# Nanobody side chains against UPF0235 protein COU98_01365

The target is UPF0235 protein COU98_01365, from candidate bacterial phyla.

Target sequence: MRIFVTAKPDAKQEKIERIDENHFIVWVKEPPIKGKANQAIIKALADFFNLPKSAIQIISGFTSKQKTVEIKCFKMENK

Starting nanobody, numbered sequentially along the chain: QVQLVESGGGLVQAGDSLRLSCAASGRYSSVAAMGWFRQAPGKERERVASILLHEGPADYADSVKGRFTISRDNAKRTLYLQMNTLKPEDTAVYYCAALTYGNAIYWGQGTQVTVSS

All structures and binding outcomes here are computed predictions, not measurements.

## CDR2 and CDR3

Would E55R+L99E strengthen the binder's grip on the target?

Result: Yes, predicted binding strengthens greatly, and this candidate becomes the parent sequence. In CDR3, E99 keeps leucine's contacts with target C73 and F74 and adds a hydrogen bond to the F74 backbone. In CDR2, R55 still touches target F48 but loses F49 and a backbone hydrogen bond to R18. The new bond may explain the gain, though neither change is tested alone.

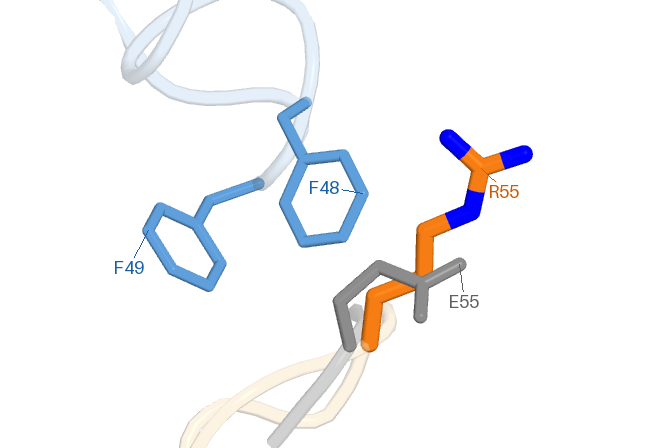
E55R beside target F48 and F49, with the old side chain gray, the new one orange and target residues blue. Dashes in these pictures mark polar contacts in a single prediction; some don't hold up in repeat predictions, and the text doesn't count them.

True or false: A97G+E99L would outperform the parent sequence?

Result: False, it is predicted to underperform and is dropped. G97 nearly loses alanine's contact with target F74, and L99 gives up the bond to that residue's backbone. Binder I105 also leaves F74, while Y101 gains a hydrogen bond to the target's N50 backbone. A looser hold on F74 is the likely cost.

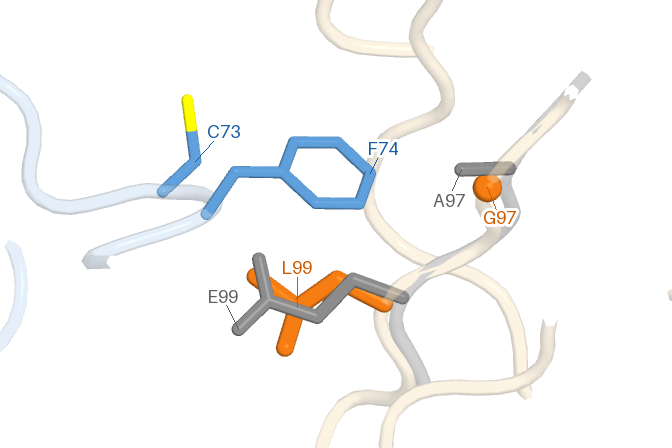
A97G+E99L beside target C73 and F74.

How would you characterise the effect of H54W+P57E on binding?

Result: Very unfavourable in the prediction, so the parent sequence stays. In its CDR2, H54 lies against target F49 and N50, and P57 against target M1 and F49. The candidate cannot be placed reliably, leaving its contacts unknown. Tryptophan's bulk or a charge beside nonpolar side chains could be responsible.

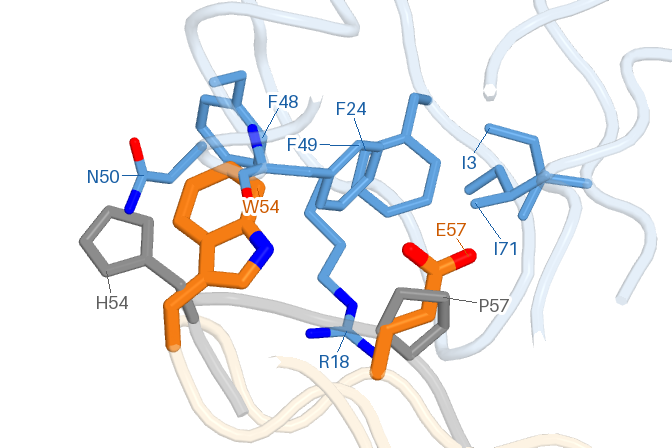
H54W+P57E laid onto the parent's pose, near target F48, F49 and N50.

Does I51M+D59Y hurt or help binding?

Result: It hurts predicted binding badly and is set aside. In the parent's CDR2, I51 only grazes target M1, while D59 rests against it. No dependable pose emerges for the candidate, so contacts cannot tell us whether the flexible methionine or the large tyrosine is at fault.

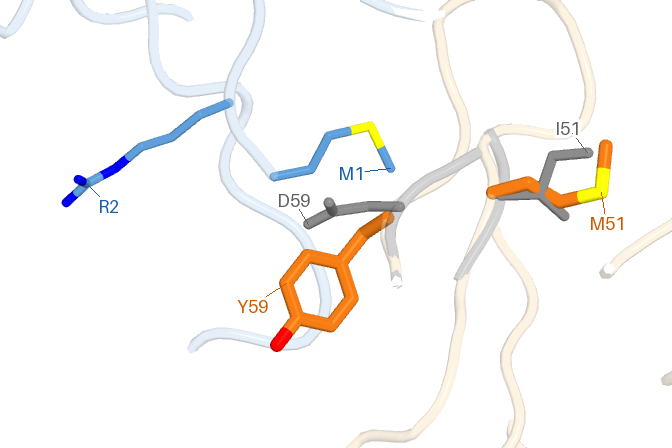
I51M+D59Y laid onto the parent's pose, near target M1 and R2.

Claim: A58L+D59Q binds better than the parent sequence. Agree or disagree?

Result: Disagree; the prediction is about equal, and the parent stays. At binder position 58, the backbone hydrogen bond moves from target E21 to N22, and leucine leans on E21. Q59 keeps the contact with target M1 and hydrogen-bonds to its backbone, while binder P57 reaches target I71. Extra contacts need not bring an advantage.

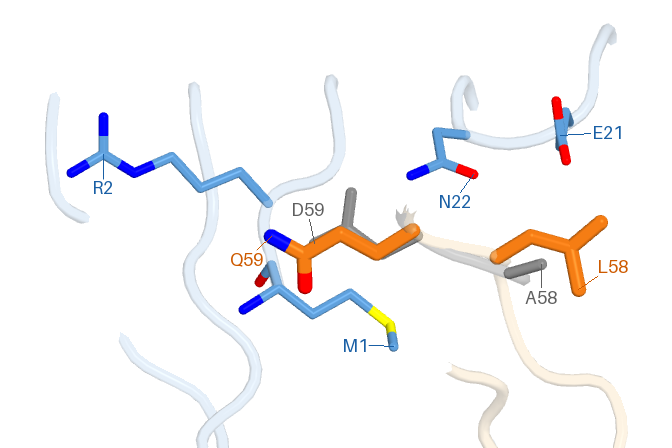
A58L+D59Q beside target M1, E21 and N22.

Would A58D+I105R tighten the grip?

Result: No, the modelled grip is far weaker, and neither change is kept. The parent's A58 bonds through its backbone to target E21, and I105 in CDR3 touches target F74. The candidate has no trustworthy pose. Aspartate might repel E21, and charged arginine may be a poor substitute for isoleucine beside the F74 ring.

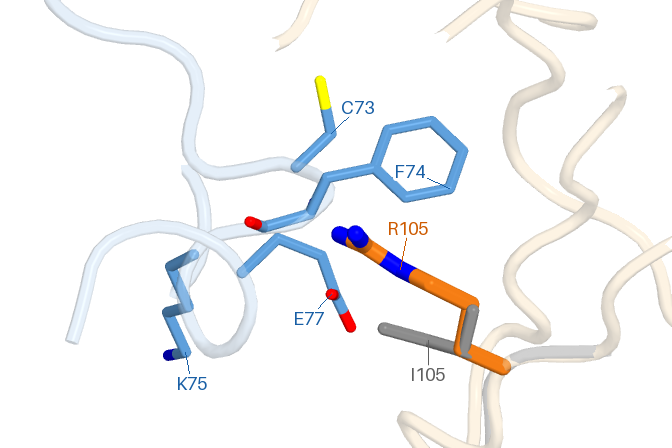
I105R laid onto the parent's pose, near target F74, K75 and E77.

True or false: A98P+I105L would beat the parent sequence?

Result: False, it is expected to fall far short and is discarded. Both CDR3 positions lie near target F74, which A98 skims and I105 presses against. The candidate's placement is uncertain. Proline could distort the base of the loop, or leucine's different branching could spoil the fit.

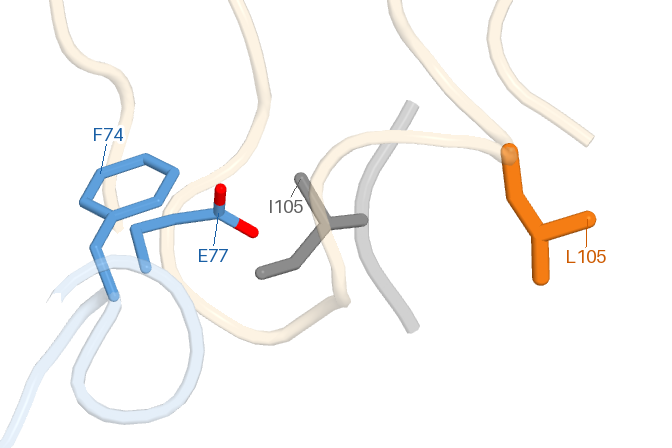
I105L laid onto the parent's pose, near target F74 and E77.

What effect would L52F+I105R have on binding?

Result: Strongly unfavourable: computed binding suffers, and the parent remains. Binder L52 in CDR2 nestles among target M1, F49, L51, I71 and C73, a nonpolar patch where a rigid ring may fit poorly. However, no reliable pose is found, and I105R also removes the isoleucine beside target F74, so either change could be responsible.

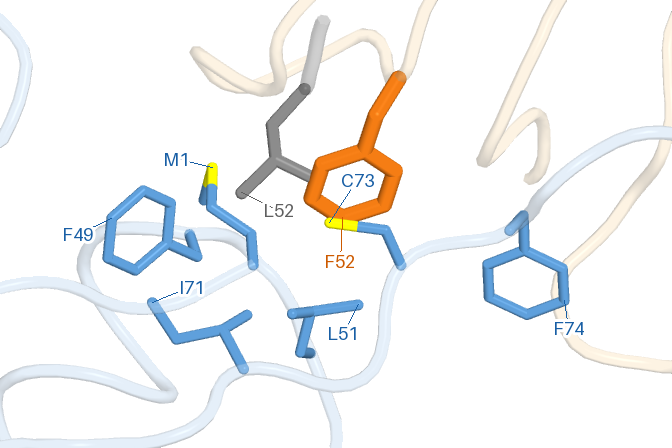
L52F among target M1, F49, L51 and I71.

## CDR1 and the neighbouring loops

Does A32V+A33V hurt or help?

Result: It helps predicted binding and gives the new parent sequence. In CDR1, V32 settles against target L51, which alanine hardly reaches, and V33 touches target C73 as well as F74. Binder Y101 gains target P52 but loses a hydrogen bond to N50, and binder L52 loses target C73. The larger nonpolar side chains plausibly fill spare room.

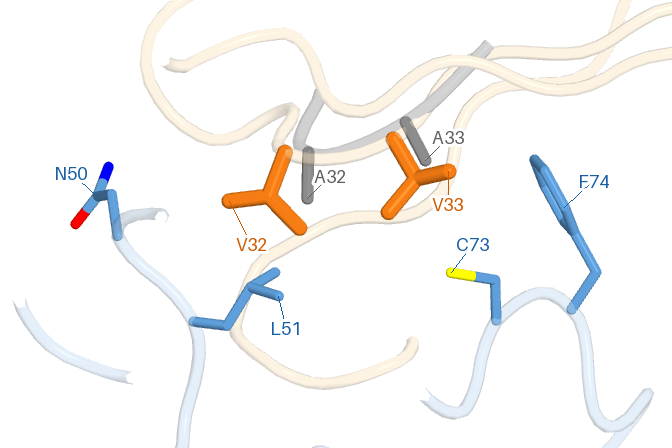
A32V+A33V beside target L51, C73 and F74.

Claim: V33I+P57L is a better binder than this parent. Agree or disagree?

Result: Agree, it is predicted to bind better, and both changes carry forward. I33 extends to target L51 while keeping C73 and F74, and L57 meets target M1 and F49 as proline does. Binder R55 gains target F49 and a hydrogen bond to the F48 backbone, while binder S50 loses target F74. Fuller hydrophobic packing is a reasonable explanation, with the credit belonging to the pair.

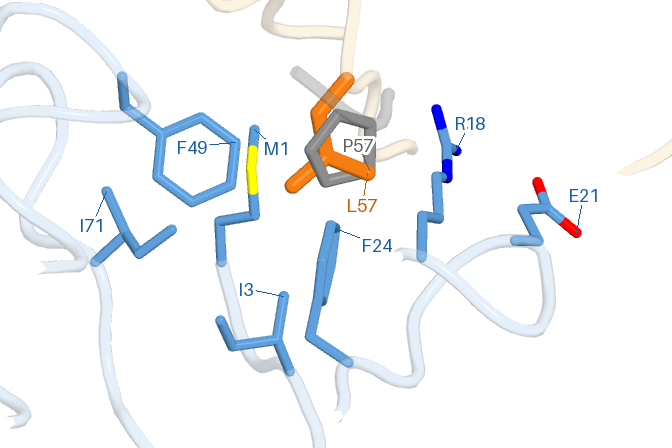
P57L beside target M1, I3 and F49.

Would L52F+Y101I strengthen the hold on the target?

Result: No, the predicted hold weakens sharply, and the parent stays. F52 retains target M1, L51 and I71 but loses F49. Whereas Y101 covers target N50, L51 and P52, I101 merely brushes N50 and P52. Binder I33 also loses target L51, and framework W107 loses target M76. Thinner coverage of this surface probably matters.

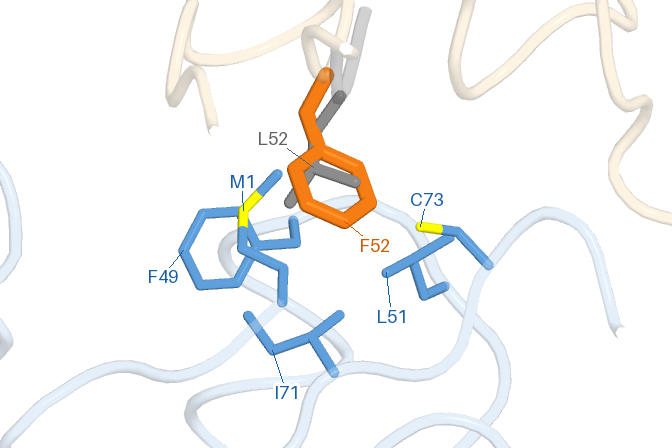
L52F beside target M1, F49, L51 and I71.

True or false: G35S+R55N would outperform the parent sequence?

Result: False, it is modelled as far worse and is dropped. The parent's G35 in CDR1 just reaches target F74, while R55 contacts target F48 and F49 and bonds to the F48 backbone. Without a credible pose, we can only guess that serine crowds a tight spot or asparagine suits CDR2 poorly.

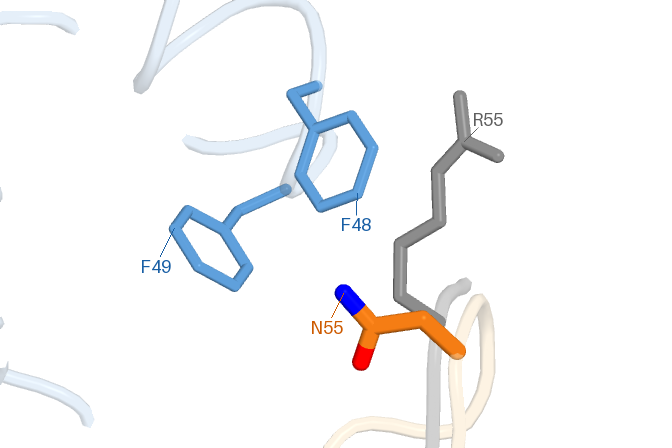
R55N beside target F48 and F49.

## The loops facing target F49, L51 and F74

How would you characterise L52F+N103G?

Result: Very unfavourable for predicted binding, so it is not kept. F52 again touches target M1, L51 and I71 without leucine's contact to F49. Position 103 in CDR3 makes no lasting target contact with either side chain. Suspicion therefore falls on phenylalanine, although glycine could loosen CDR3.

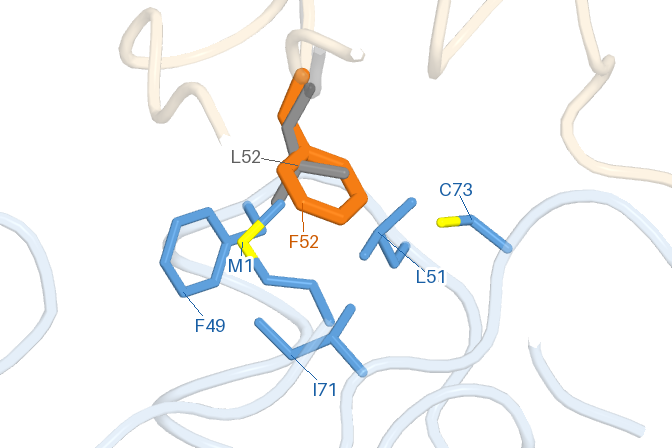
L52F with target M1, F49, L51 and I71.

Does R55G+E99Q hurt or help binding?

Result: Neither, by prediction, and the parent stands. G55 trades arginine's contacts with target F48 and F49 for a backbone hydrogen bond to target R18, and binder W107 loses target M76. Q99 preserves both the contact with target F74 and the bond to its backbone. This suggests that hydrogen bonding matters more than charge at position 99, and that arginine at 55 is replaceable.

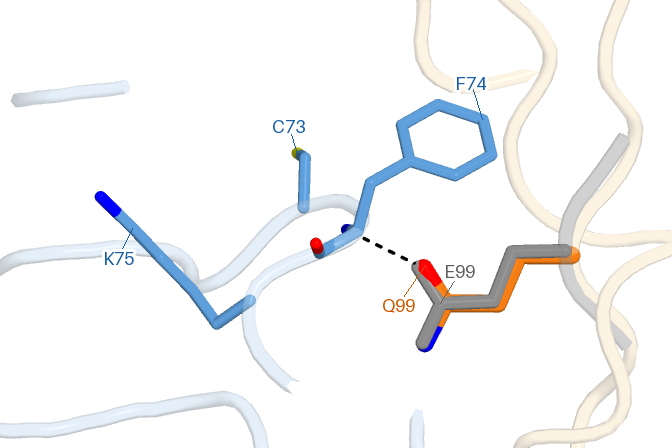
E99Q beside target C73, F74 and K75.

Claim: H54Y+Y101F improves on the parent sequence. Agree or disagree?

Result: Disagree; computed binding is about equal, so the parent is retained. Y54 keeps histidine's contacts with target F49 and N50, and F101 keeps tyrosine's with target N50, L51 and P52. Binder W107 loses target M76. Related rings seem to do the same jobs, with little need for the hydroxyl at 101.

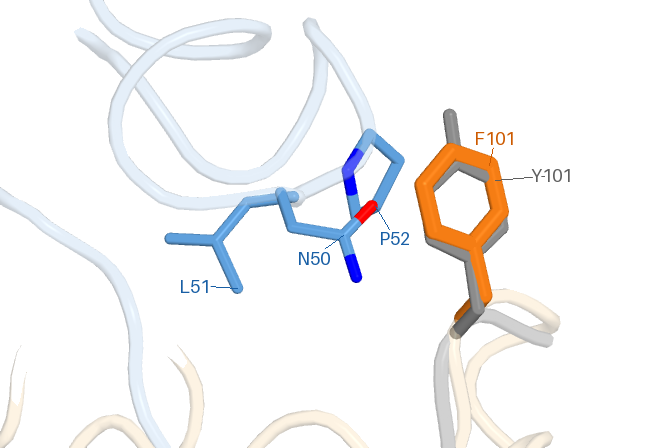
Y101F beside target N50, L51 and P52.

Would D59V+E99Y give a firmer grip?

Result: No, the expected grip is much weaker, and the candidate is set aside. The parent's D59 touches target M1, and E99 bonds to the target's F74 backbone. The new contacts are unknown because the pose is unreliable. Tyrosine may be too bulky to reproduce that bond, but valine could also contribute.

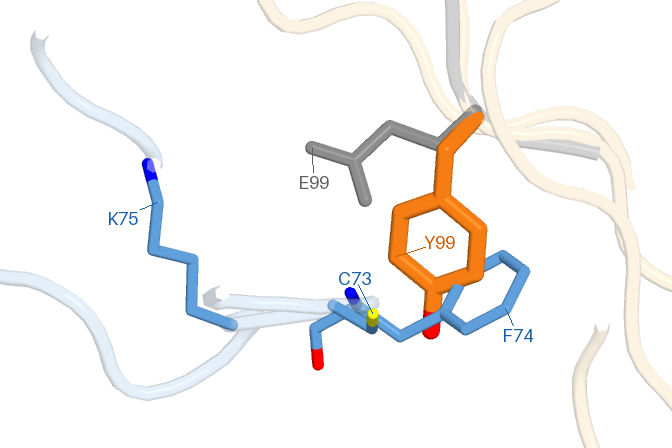
E99Y laid onto the parent's pose, near target C73, F74 and K75.

True or false: V32A+L52R would outperform the parent sequence?

Result: False, it is predicted to do far worse, and the parent stays. The binder adopts a different pose, with position 32 moving from target L51 to F74. R52 keeps target L51, hydrogen-bonds to the F49 backbone and forms a salt bridge with E77, but loses leucine's packing against M1, F49 and I71. The polar gains apparently cannot replace the hydrophobic fit.

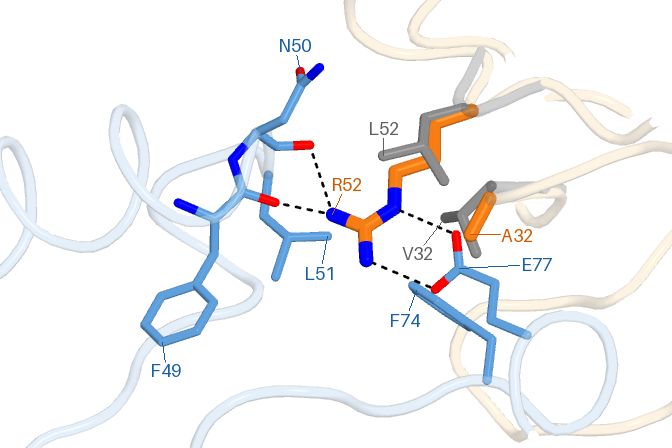
V32A+L52R near target F49, L51, F74 and E77, with the old binder laid onto the new pose.

## The whole interface

The best design carries A32V+A33I+E55R+P57L+L99E. It is predicted to bind far better than the starting nanobody, with a confidently modelled interface.

Final sequence: QVQLVESGGGLVQAGDSLRLSCAASGRYSSVVIMGWFRQAPGKERERVASILLHRGLADYADSVKGRFTISRDNAKRTLYLQMNTLKPEDTAVYYCAAETYGNAIYWGQGTQVTVSS

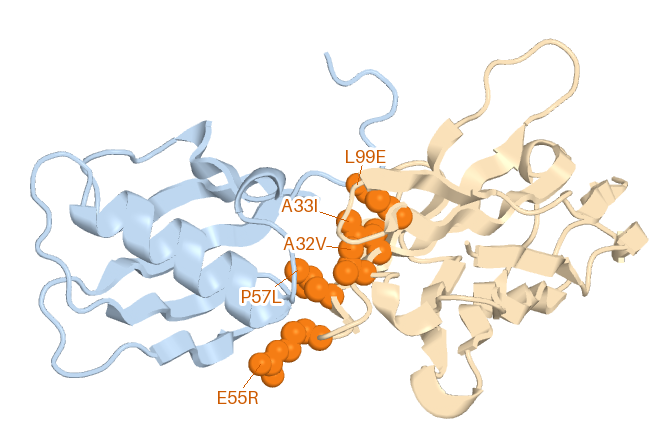
The final complex, with the target pale blue, the binder pale orange and side chains that differ from the start as orange spheres.

What does this target want? The predictions favor closely fitted aliphatic side chains: binder V32 on target L51, I33 across target L51, C73 and F74, L52 among target M1, F49, L51 and I71, and L57 on target M1 and F49. They also favor surrounding target F74 with binder F37, A97 and I105, while glutamate or glutamine at 99 bonds to its backbone. Rings suit the surface around target N50, with histidine or tyrosine at binder position 54 and tyrosine or phenylalanine at 101.

Because the changes come in pairs, individual preferences remain inferences. The predictions argue most consistently against replacing binder L52, whether with phenylalanine or arginine. They also discourage leucine or tyrosine at 99, losing the ring at 101, replacing I105, and placing acidic side chains at 57 or 58.